Scientist: The target is Protein S100, from Tetrapoda: MGSELENAMGALISVFHSYSGKEGDKYKLSKKELKDLLQNELGSFLETQKDTESVDKIMHELDENGDGEVDFQEFVVLVATLTVACNTFFWEDS

The starting antibody Fv, numbered sequentially along its heavy (H:) and light (L:) chains, is: VH: QVQLVQSGAEVKKPGSSVKVSCKASGGTSRYSVDSWVRQAPGQGLEYLGWIILALSFPKYNEKFKGRVTITADKSTSTAYMELSSLRSEDTAVYYCARNKPRHNKYEPGGLYWGQGTMVTVSS VL: DVVMTQSPLSLPVTLGQPASISCRSSQSVPPNNGFNGLYWFQQRPGQSPRRLIYKISNRSSGVPDRFSGSGSGTDFTLKISRVEAEDVGVYYCMQQYFILITFGQGTKLEIK

The predicted pose of the binder on its target:
Amino acid sequence: MGSELENAMGALISVFHSYSGKEGDKYKLSKKELKDLLQNELGSFLETQKDTESVDKIMHELDENGDGEVDFQEFVVLVATLTVACNTFFWEDS
Amino acid sequence: QVQLVQSGAEVKKPGSSVKVSCKASGGTSRYSVDSWVRQAPGQGLEYLGWIILALSFPKYNEKFKGRVTITADKSTSTAYMELSSLRSEDTAVYYCARNKPRHNKYEPGGLYWGQGTMVTVSS
Amino acid sequence: DVVMTQSPLSLPVTLGQPASISCRSSQSVPPNNGFNGLYWFQQRPGQSPRRLIYKISNRSSGVPDRFSGSGSGTDFTLKISRVEAEDVGVYYCMQQYFILITFGQGTKLEIK
Repeated sequence: MGSELENAMGALISVFHSYSGKEGDKYKLSKKELKDLLQNELGSFLETQKDTESVDKIMHELDENGDGEVDFQEFVVLVATLTVACNTFFWEDS
Repeated sequence: QVQLVQSGAEVKKPGSSVKVSCKASGGTSRYSVDSWVRQAPGQGLEYLGWIILALSFPKYNEKFKGRVTITADKSTSTAYMELSSLRSEDTAVYYCARNKPRHNKYEPGGLYWGQGTMVTVSS
Repeated sequence: DVVMTQSPLSLPVTLGQPASISCRSSQSVPPNNGFNGLYWFQQRPGQSPRRLIYKISNRSSGVPDRFSGSGSGTDFTLKISRVEAEDVGVYYCMQQYFILITFGQGTKLEIK
């Protein structure tokens, strides 16, 4: 039985591959796969943003090599960015 | 320390738009979140939306039905909130707030508020 | 949509006496999740809001220990053990659920 952090890391890996394996390159997320992932796994993130422009902006900010897809490293950056953003507004350490 | 300076007070006619700026003096973190809140006279706080600066991705309160647009200019550490189709009910003090994440024990994080921008909508 | 309901909306209190403000959320808030939180803000007359309590029960820097927060699930409470003149203002609870933020209506604390 792994720790909470190990389990969270395993969940990230599993979720990525469950979407990247649906079409094209099984090791990268297409724009469609990224949109599906965000809608199904982070529904509140996209709740009021229902067009492809939001996903396009996210792809643009993440796609460091310009290939129009998101690899696992870029996906982890997205998750880290969202996690820190959610955390930054509400935490203070005395 | 982060200081948030908002643009000055504005008087607007119904049906027009207002764009309030919020500039941070402490620079922009990749992870900065700018939130916008307003307070009408004698009323409580009302959330308008926020933006994750690194993603240029805003999230809005549905109440405003697409009248609000939140943007950011990372090069100037400035966020903007634009409210269109103004009504007299939009008369309020508009605040920006930015959470600075803790970087280390010598640079504490926190929630920083702008001084507020009074927007008056009158015929 | 999450609805935050505060009670009372007006709270006159005698100096030196305790005060208690309730906040109820229409949706349960997991207390130990980094994506969720319950916060209390104080707004003194003519000032910007000041965060008092984060993550249900943690006092922000510079907040006196007479302020305490508690609660779980959908029900949360801010307590002031001994009200002082400087405590006059409006108190708001705020819930974060992932990227969704909701304020309560506010409770106006006054010295009677």

Colleague: All the structures and binding effects we discuss are computed predictions, not laboratory measurements.

Scientist: The first step pairs H:N99H with L:I99G. In CDR-H3, H:Asn99 rests on the target's Thr88 and Phe89, while L:Ile99 in CDR-L3 lies against the target's Phe45. How does the pair compare with the start?

Colleague: It probably outperforms the start, and it becomes the working design. H:His99 stays on Phe89, while L:Gly99 only grazes Phe45 and Phe90. H:Trp50 now meets Phe45 and Phe89, H:Val33 reaches Phe89, and L:Asp1 no longer sits near the like charge of the target's Glu47. The aromatic patch may be better seated, though neither mutation can take the credit alone.

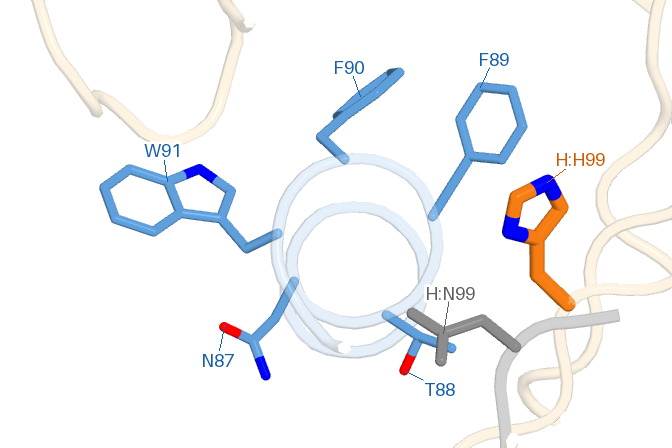
H:N99H is shown with target residues Asn87 to Trp91, the old side chain in gray, the new in orange and the target in blue. Only one of the repeated predictions is pictured each time, with dashes for its possible hydrogen bonds; only those that persist from model to model count as bonds in the text.

Scientist: Next are H:S32I and L:F98I. H:Ser32 in CDR-H1 has no lasting contact, and L:Phe98 in CDR-L3 brushes the target's Ser44 and Phe45. Are they deleterious to binding?

Colleague: No, they are predicted to be neutral, and neither is kept. H:Ile32 finds no partner either. L:Ile98 settles on Phe45, but H:Lys59 loses its hydrogen bond to that residue's backbone, so gains and losses may cancel.

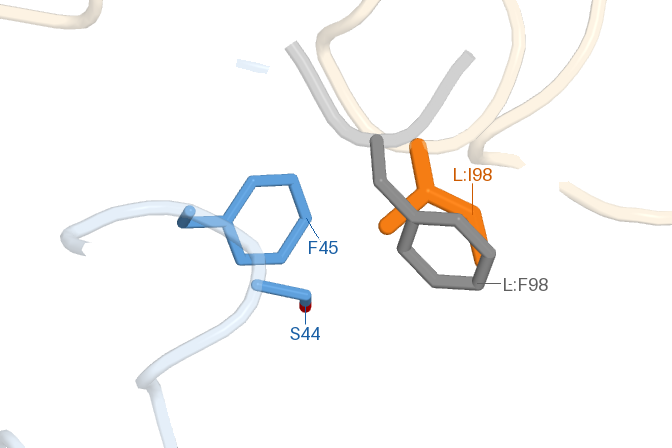
L:F98I is shown beside the target's Ser44 and Phe45.

Scientist: Consider H:S56R, H:P101D and L:G99D. H:Ser56 in CDR-H2 skims the target's Lys57 and Glu61, H:Pro101 in CDR-H3 sits on Thr88, and L:Gly99 grazes Phe45 and Phe90. Does the antibody then bind more or less avidly?

Colleague: Far less avidly, the prediction suggests, so all three are dropped. No reliable pose emerges, so contacts cannot explain the result. One possibility is that the aspartates, whose charges are costly to bury, sit poorly beside a largely nonpolar surface.

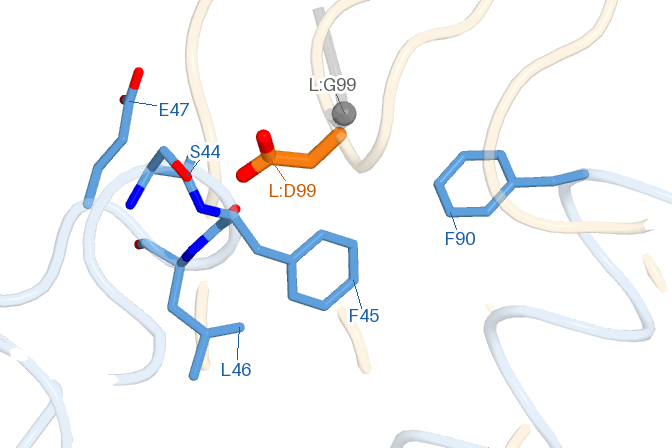
L:G99D is laid onto the earlier design's pose, near the target's Ser44 to Glu47 and Phe90.

Scientist: Now take H:K59L, H:R102K and L:Y39S. H:Lys59 in CDR-H2 hydrogen-bonds to the target's backbone at Ser44 and Phe45 and pairs with Glu47. H:Arg102 in CDR-H3 brushes Glu92 and Ser94, and L:Tyr39 in CDR-L1 holds Phe90 by packing and a hydrogen bond. How does this variant compare?

Colleague: It probably matches the working design, which stays. The pose shifts: H:Leu59 lies on Phe45, H:Lys102 forms a salt bridge with Asp93, and the short L:Ser39 loses contact. New interactions, including those of H:Tyr60 with Thr48 and Gln49, may offset the losses.

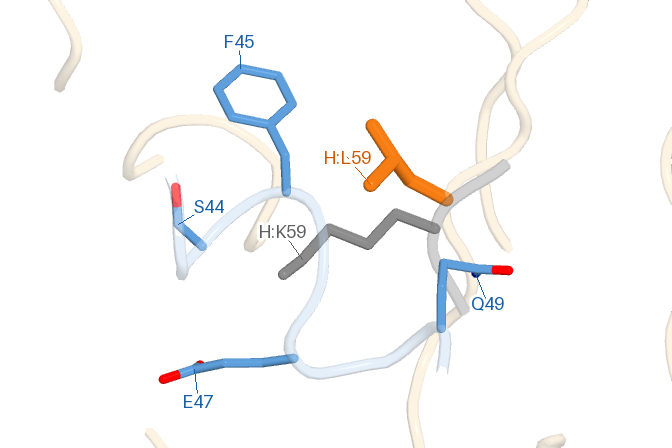
H:K59L is shown with the target's Ser44, Phe45, Glu47 and Gln49.

Scientist: What about H:Y31E, H:L55F and H:H99D? These positions line one target helix: H:Tyr31 in CDR-H1 on Thr81 and Val84, H:Leu55 in CDR-H2 on Leu78, Thr81 and Leu82, and H:His99 on Phe89. Is the combination deleterious?

Colleague: Yes, it is predicted to be, and it is set aside. The variant cannot be placed on the target with confidence. Two carboxylates facing the helix's nonpolar side could be responsible, as could the bulkier phenylalanine.

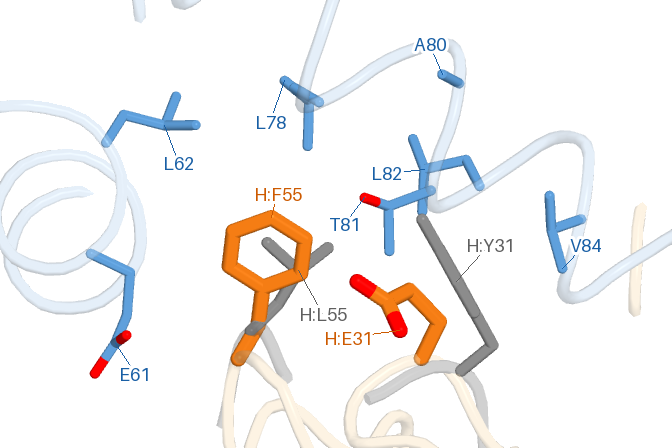
H:L55F and H:Y31E are shown with target residues including Leu78, Thr81, Leu82 and Val84.

Scientist: This step combines H:F57L, L:G34P and L:F98I. H:Phe57 in CDR-H2 contacts the target's Leu46, Thr48, Ser54 and Ile58. L:Gly34 in CDR-L1 skims Cys86, Phe90 and Trp91, and L:Phe98 brushes Ser44 and Phe45. Is binding more or less avid?

Colleague: More avid, as modelled, and all three enter the working design. H:Leu57 keeps only Ile58, L:Pro34 meets Trp91, and L:Ile98 fits against Ser44 and Phe45. Proline may stiffen its loop while offering the tryptophan a nonpolar ring. L:F98I appears earlier in a neutral pair, which hints that its partners here matter.

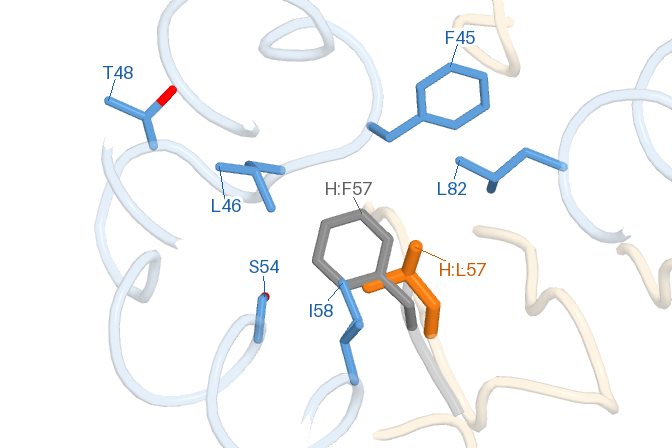
H:F57L is shown with target residues including Leu46, Thr48, Ser54 and Ile58.

Scientist: H:K100V and H:L111V both fall in CDR-H3. H:Lys100 only just reaches the target's Thr88, and H:Leu111 has no stable contact. How do they fare against the working design?

Colleague: They probably match it, and are not carried forward. H:Val100 still only grazes Thr88, and H:Val111 has no partner. Both positions seem peripheral in this pose, which may be why valine is tolerated.

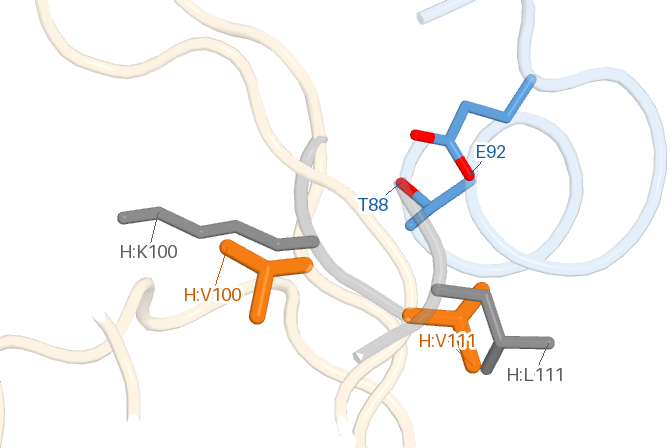
H:K100V and H:L111V are shown with the target's Thr88 and Glu92.

Scientist: Then come L:F35L and L:Q96A. L:Phe35 in CDR-L1 lies on the target's Cys86 and Phe90, and L:Gln96 in CDR-L3 on Phe89 and Phe90. Do these mutations harm binding?

Colleague: No, they are predicted to be advantageous, and both are kept. L:Leu35 retains both contacts, while L:Ala96 touches the two rings only lightly. L:Ile98 gains Phe90, and the backbone of L:Ser61 gains a hydrogen bond to Glu92. Smaller side chains may ease crowding, and alanine removes a polar amide from a hydrophobic spot.

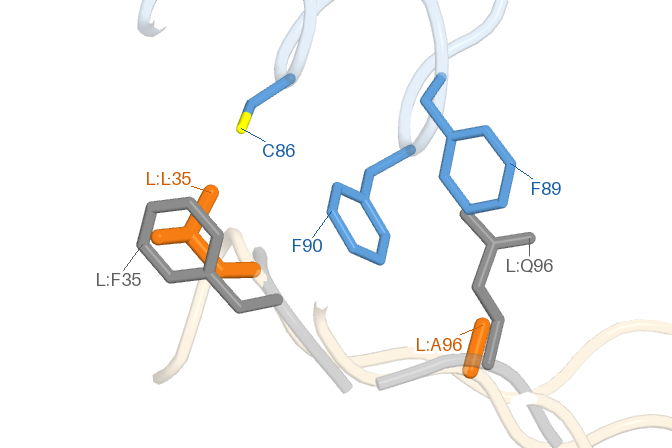
L:F35L and L:Q96A are shown with the target's Cys86, Phe89 and Phe90.

Scientist: Suppose L:S60A comes with the reversion L:A96Q. L:Ser60 in CDR-L2 hydrogen-bonds to the target's Glu92, and L:Ala96 skims Phe89 and Phe90. Does the antibody hold on more or less avidly?

Colleague: Much less avidly, by the prediction, so the working design stands. L:Ala60 has no hydroxyl to offer Glu92, and the neighbouring bond from L:Ser61 goes too. L:Gln96 presses on Phe89 again. Either the loosened hold on the glutamate or the returning amide could be costly.

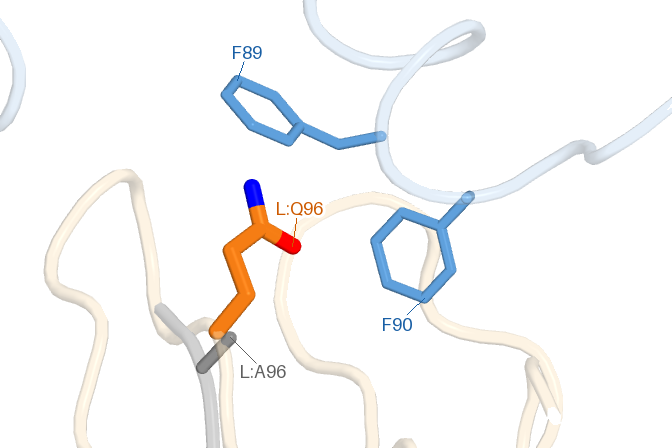
L:A96Q is shown beside the target's Phe89 and Phe90.

Scientist: Next are H:G110E and L:Y54S. H:Gly110 in CDR-H3 grazes the target's Asp93, and the framework residue L:Tyr54 lies against Trp91 and Glu92. How does this pair compare?

Colleague: It probably underperforms the working design by a wide margin, and is discarded. L:Ser54 keeps Glu92 but loses Trp91, H:Glu110 makes no lasting contact, and the bond from L:Ser60 to Glu92 disappears. Serine probably cannot replace a broad aromatic face, and an added acid may be unwelcome near the target's acidic tail.

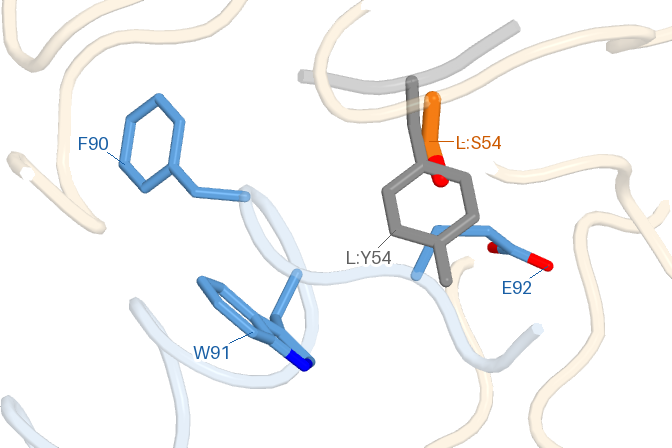
L:Y54S is shown with the target's Phe90, Trp91 and Glu92.

Scientist: Take H:P58V, L:Y54R and L:I98T. H:Pro58 in CDR-H2 brushes the target's Phe45 and Glu47, L:Tyr54 covers Trp91 and Glu92, and L:Ile98 contacts Ser44, Phe45 and Phe90. Are they deleterious?

Colleague: Yes, they are expected to weaken binding, and none is kept. H:Val58 skims Glu47. L:Arg54 bonds to the backbone of Trp91 and lies against Asp93, while L:Thr98 retains only a faint touch on Ser44. The new polar contacts may not repay the lost packing against the target's aromatic rings.

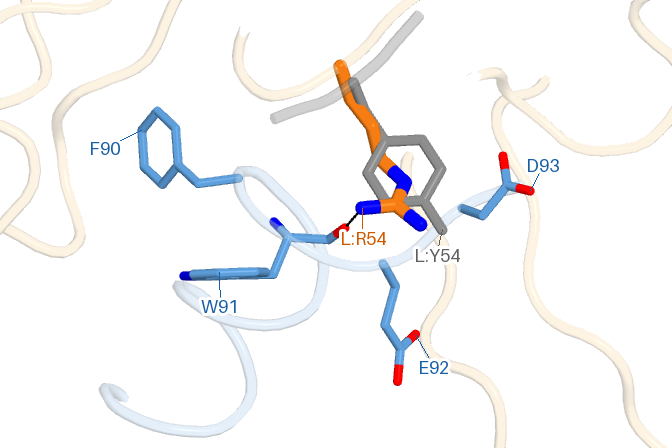
L:Y54R is shown with target residues Phe90 to Asp93.

Scientist: Now H:H99N joins L:I101G. H:His99 rests on the target's Thr88 and Phe89, and L:Ile101 in CDR-L3 also meets Phe89. Is binding more or less avid afterwards?

Colleague: Less avid, as computed, so the working design is unchanged. H:Asn99 keeps only Thr88, and L:Gly101 is out of contact. Withdrawing two partners from Phe89 at once may leave its ring poorly enclosed.

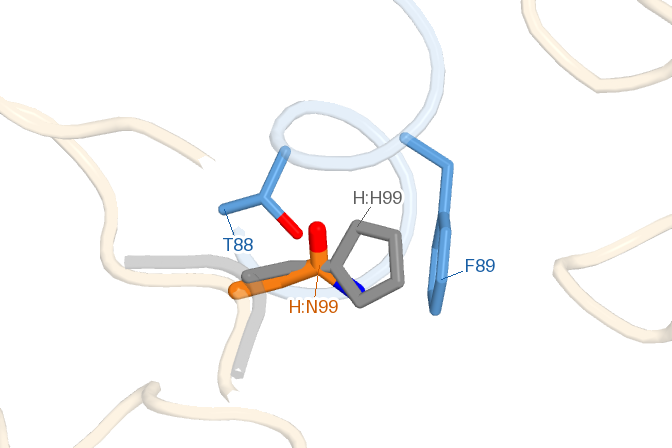
H:H99N is shown beside the target's Thr88 and Phe89.

Scientist: What of L:Y39L, L:S60D and L:S61D? L:Tyr39 lies on the target's Phe90 and bonds to its backbone, and both serines hydrogen-bond to Glu92. How does the variant measure up?

Colleague: It probably falls far short of the working design, and is dropped. L:Leu39 and L:Asp60 lose contact, and L:Asp61 merely grazes Ser94. Adjacent aspartates would be expected to repel Glu92, and leucine cannot make the tyrosine's hydrogen bond, so both effects may contribute.

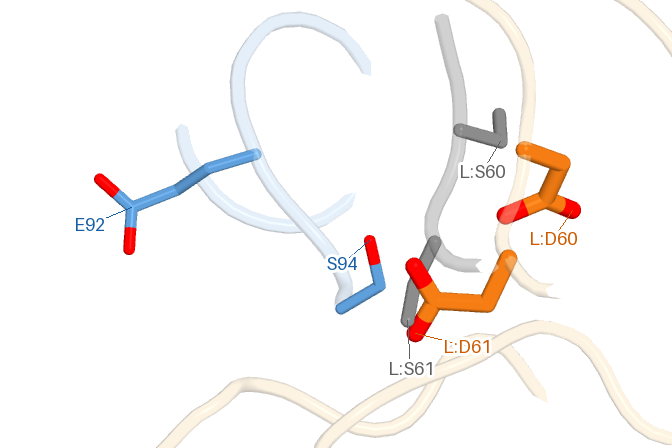
L:S61D and L:S60D are shown with the target's Glu92 and Ser94.

Scientist: Here L:N36T accompanies L:I101G. L:Asn36 in CDR-L1 lightly touches the target's Phe90, and L:Ile101 sits against Phe89. Is this pair deleterious?

Colleague: No, it is predicted to be advantageous, and both join the working design. L:Thr36 still only skims Phe90, and L:Gly101 has no contact, but L:Ala96 closes onto Phe89 and H:Trp50 onto Phe45. Neighbours may settle better once the isoleucine is gone. Since L:I101G also appears in the unfavourable pair with H:H99N, its effect may depend on keeping the histidine, or the threonine may supply the gain.

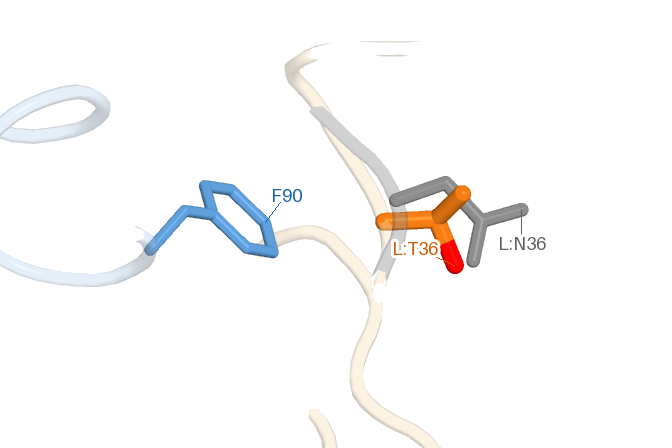
L:N36T is shown beside the target's Phe90.

Scientist: Consider H:R30E in CDR-H1, H:L111A in CDR-H3 and L:G37S in CDR-L1. None of the original residues has a stable target contact. Does the antibody bind more or less avidly?

Colleague: Far less avidly in the prediction, so none is kept. The new residues make no stable contact either, yet L:Leu35 loses its packing on Phe90 and L:Tyr39 its hydrogen bond there. Direct contacts do not explain this. Altered loop shape or charge might.

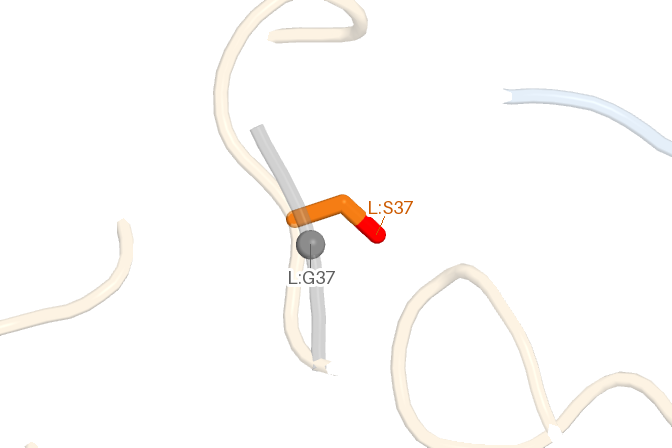
L:G37S is shown with no target residue near enough to draw.

Scientist: This step has H:I52L, H:L57V and L:S61I. H:Ile52 in CDR-H2 contacts the target's Phe45 and Ala85, H:Leu57 meets Ile58, and the backbone of L:Ser61 bonds to Glu92. How does it compare?

Colleague: It probably underperforms the working design, which stays. H:Leu52 only brushes Leu82 and Ala85, and H:Trp50 loses Phe45. H:Val57 touches Leu46 and Ile58, while L:Ile61 keeps the backbone bond and adds Ser94. Looser packing around Phe45 is a plausible cause, since leucine has isoleucine's size but a different shape.

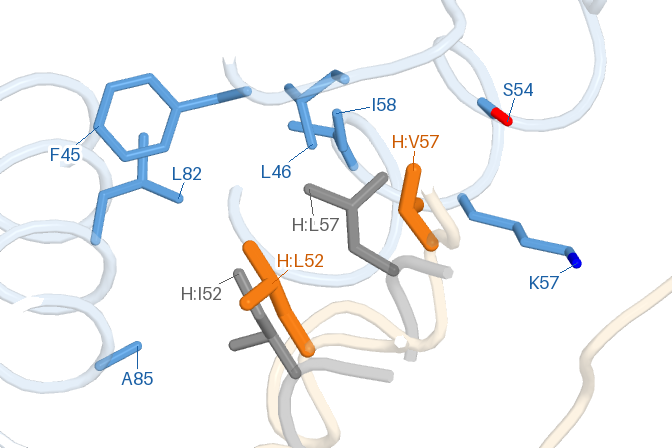
H:L57V and H:I52L are shown with target residues including Phe45, Leu46, Ile58, Leu82 and Ala85.

Scientist: Next are H:L55E and H:H99M. H:Leu55 nestles among the target's Leu78, Thr81 and Leu82, and H:His99 lies on Thr88 and Phe89. Are these harmful to binding?

Colleague: Yes, severely so in the prediction, and both are rejected. H:Glu55 keeps Thr81 but loses both leucines. H:Met99 preserves the histidine's contacts, although H:Trp50 loses Phe89. A charge on the hydrophobic helix face seems the likelier cause, but the two mutations are not separated.

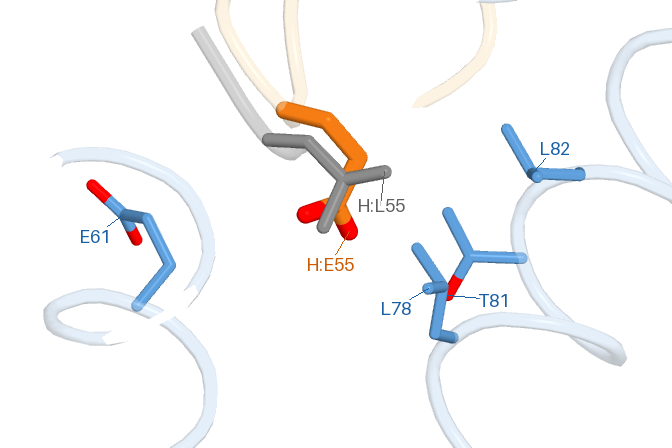
H:L55E is shown with the target's Glu61, Leu78, Thr81 and Leu82.

Scientist: Now take H:K59H, L:S60Y and L:I98L. H:Lys59 bonds to the target's backbone at Ser44, L:Ser60 bonds to Glu92, and L:Ile98 contacts Ser44, Phe45 and Phe90. Is binding more or less avid?

Colleague: Much less avid, as modelled, and the mutations are dropped. H:His59 only skims Ser44, Phe45 and Glu47, L:Tyr60 leans on Glu92 without the hydrogen bond, and L:Leu98 loses Phe90. The replacements probably lack the reach or geometry that those interactions need.

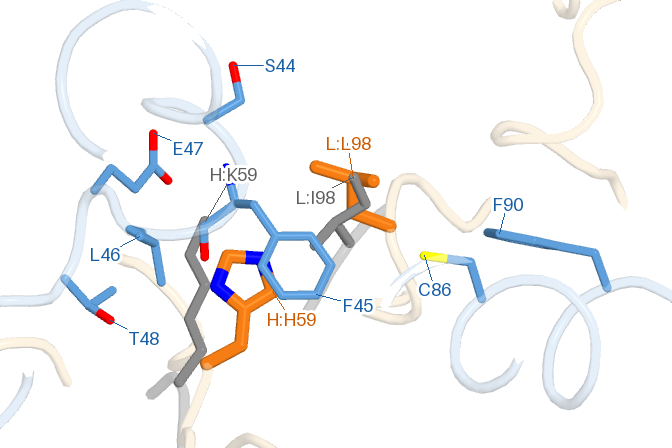
L:I98L and H:K59H are shown with target residues including Ser44, Phe45, Glu47 and Phe90.

Scientist: Which design comes out best overall?

Colleague: The working design carrying H:F57L, H:N99H, L:G34P, L:F35L, L:N36T, L:Q96A, L:F98I, L:I99G and L:I101G. It is predicted to bind far better than the start, with a confidently modelled interface. Its sequence is: VH: QVQLVQSGAEVKKPGSSVKVSCKASGGTSRYSVDSWVRQAPGQGLEYLGWIILALSLPKYNEKFKGRVTITADKSTSTAYMELSSLRSEDTAVYYCARHKPRHNKYEPGGLYWGQGTMVTVSS VL: DVVMTQSPLSLPVTLGQPASISCRSSQSVPPNNPLTGLYWFQQRPGQSPRRLIYKISNRSSGVPDRFSGSGSGTDFTLKISRVEAEDVGVYYCMQAYIGLGTFGQGTKLEIK

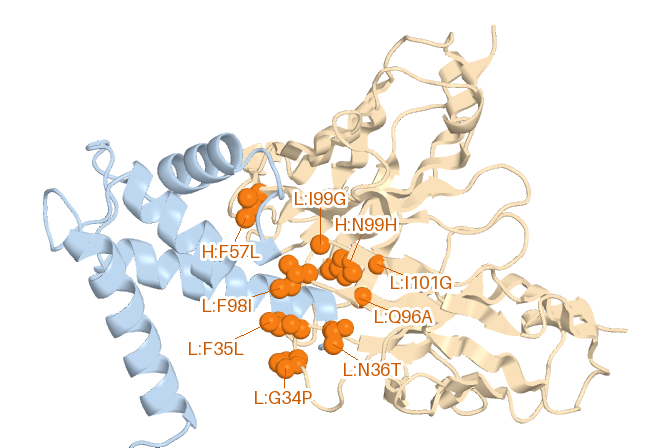
The whole final complex is shown with the target in pale blue, the binder in pale orange and side chains that differ from the start as orange spheres.

Scientist: What does this target want from a binder?

Colleague: The predictions favor a close, largely nonpolar fit around the target's Phe45, Phe89 and Phe90. H:Trp50, H:Ile52, H:His99, L:Leu35, L:Tyr39 and L:Ile98 supply it, alongside small residues at L:96, L:99 and L:101 that may make room. Along the target's helices, they favor aromatic or aliphatic side chains: H:Tyr31 on Thr81 and Val84, H:Leu55 on Leu78 and Leu82, H:Leu57 on Ile58 and H:Pro101 on Thr88.

At the edges, they favor well-placed polar partners. The target's Glu92 takes hydrogen bonds from the small L:Ser60 and the backbone of L:Ser61, plus a salt bridge from L:Arg51, while the ring of L:Tyr54 covers Trp91. H:Lys59 reaches the backbone of Ser44, and H:Lys74 pairs with Glu61.

They disfavor acidic residues facing the hydrophobic helix or the acidic tail, and every variant replacing L:Ser60, L:Tyr54 or H:Leu55 fares worse. Swaps of isoleucine for leucine and changes to noncontacting loop residues also deserve caution. Because the mutations always come in groups, each preference for a single position remains an inference.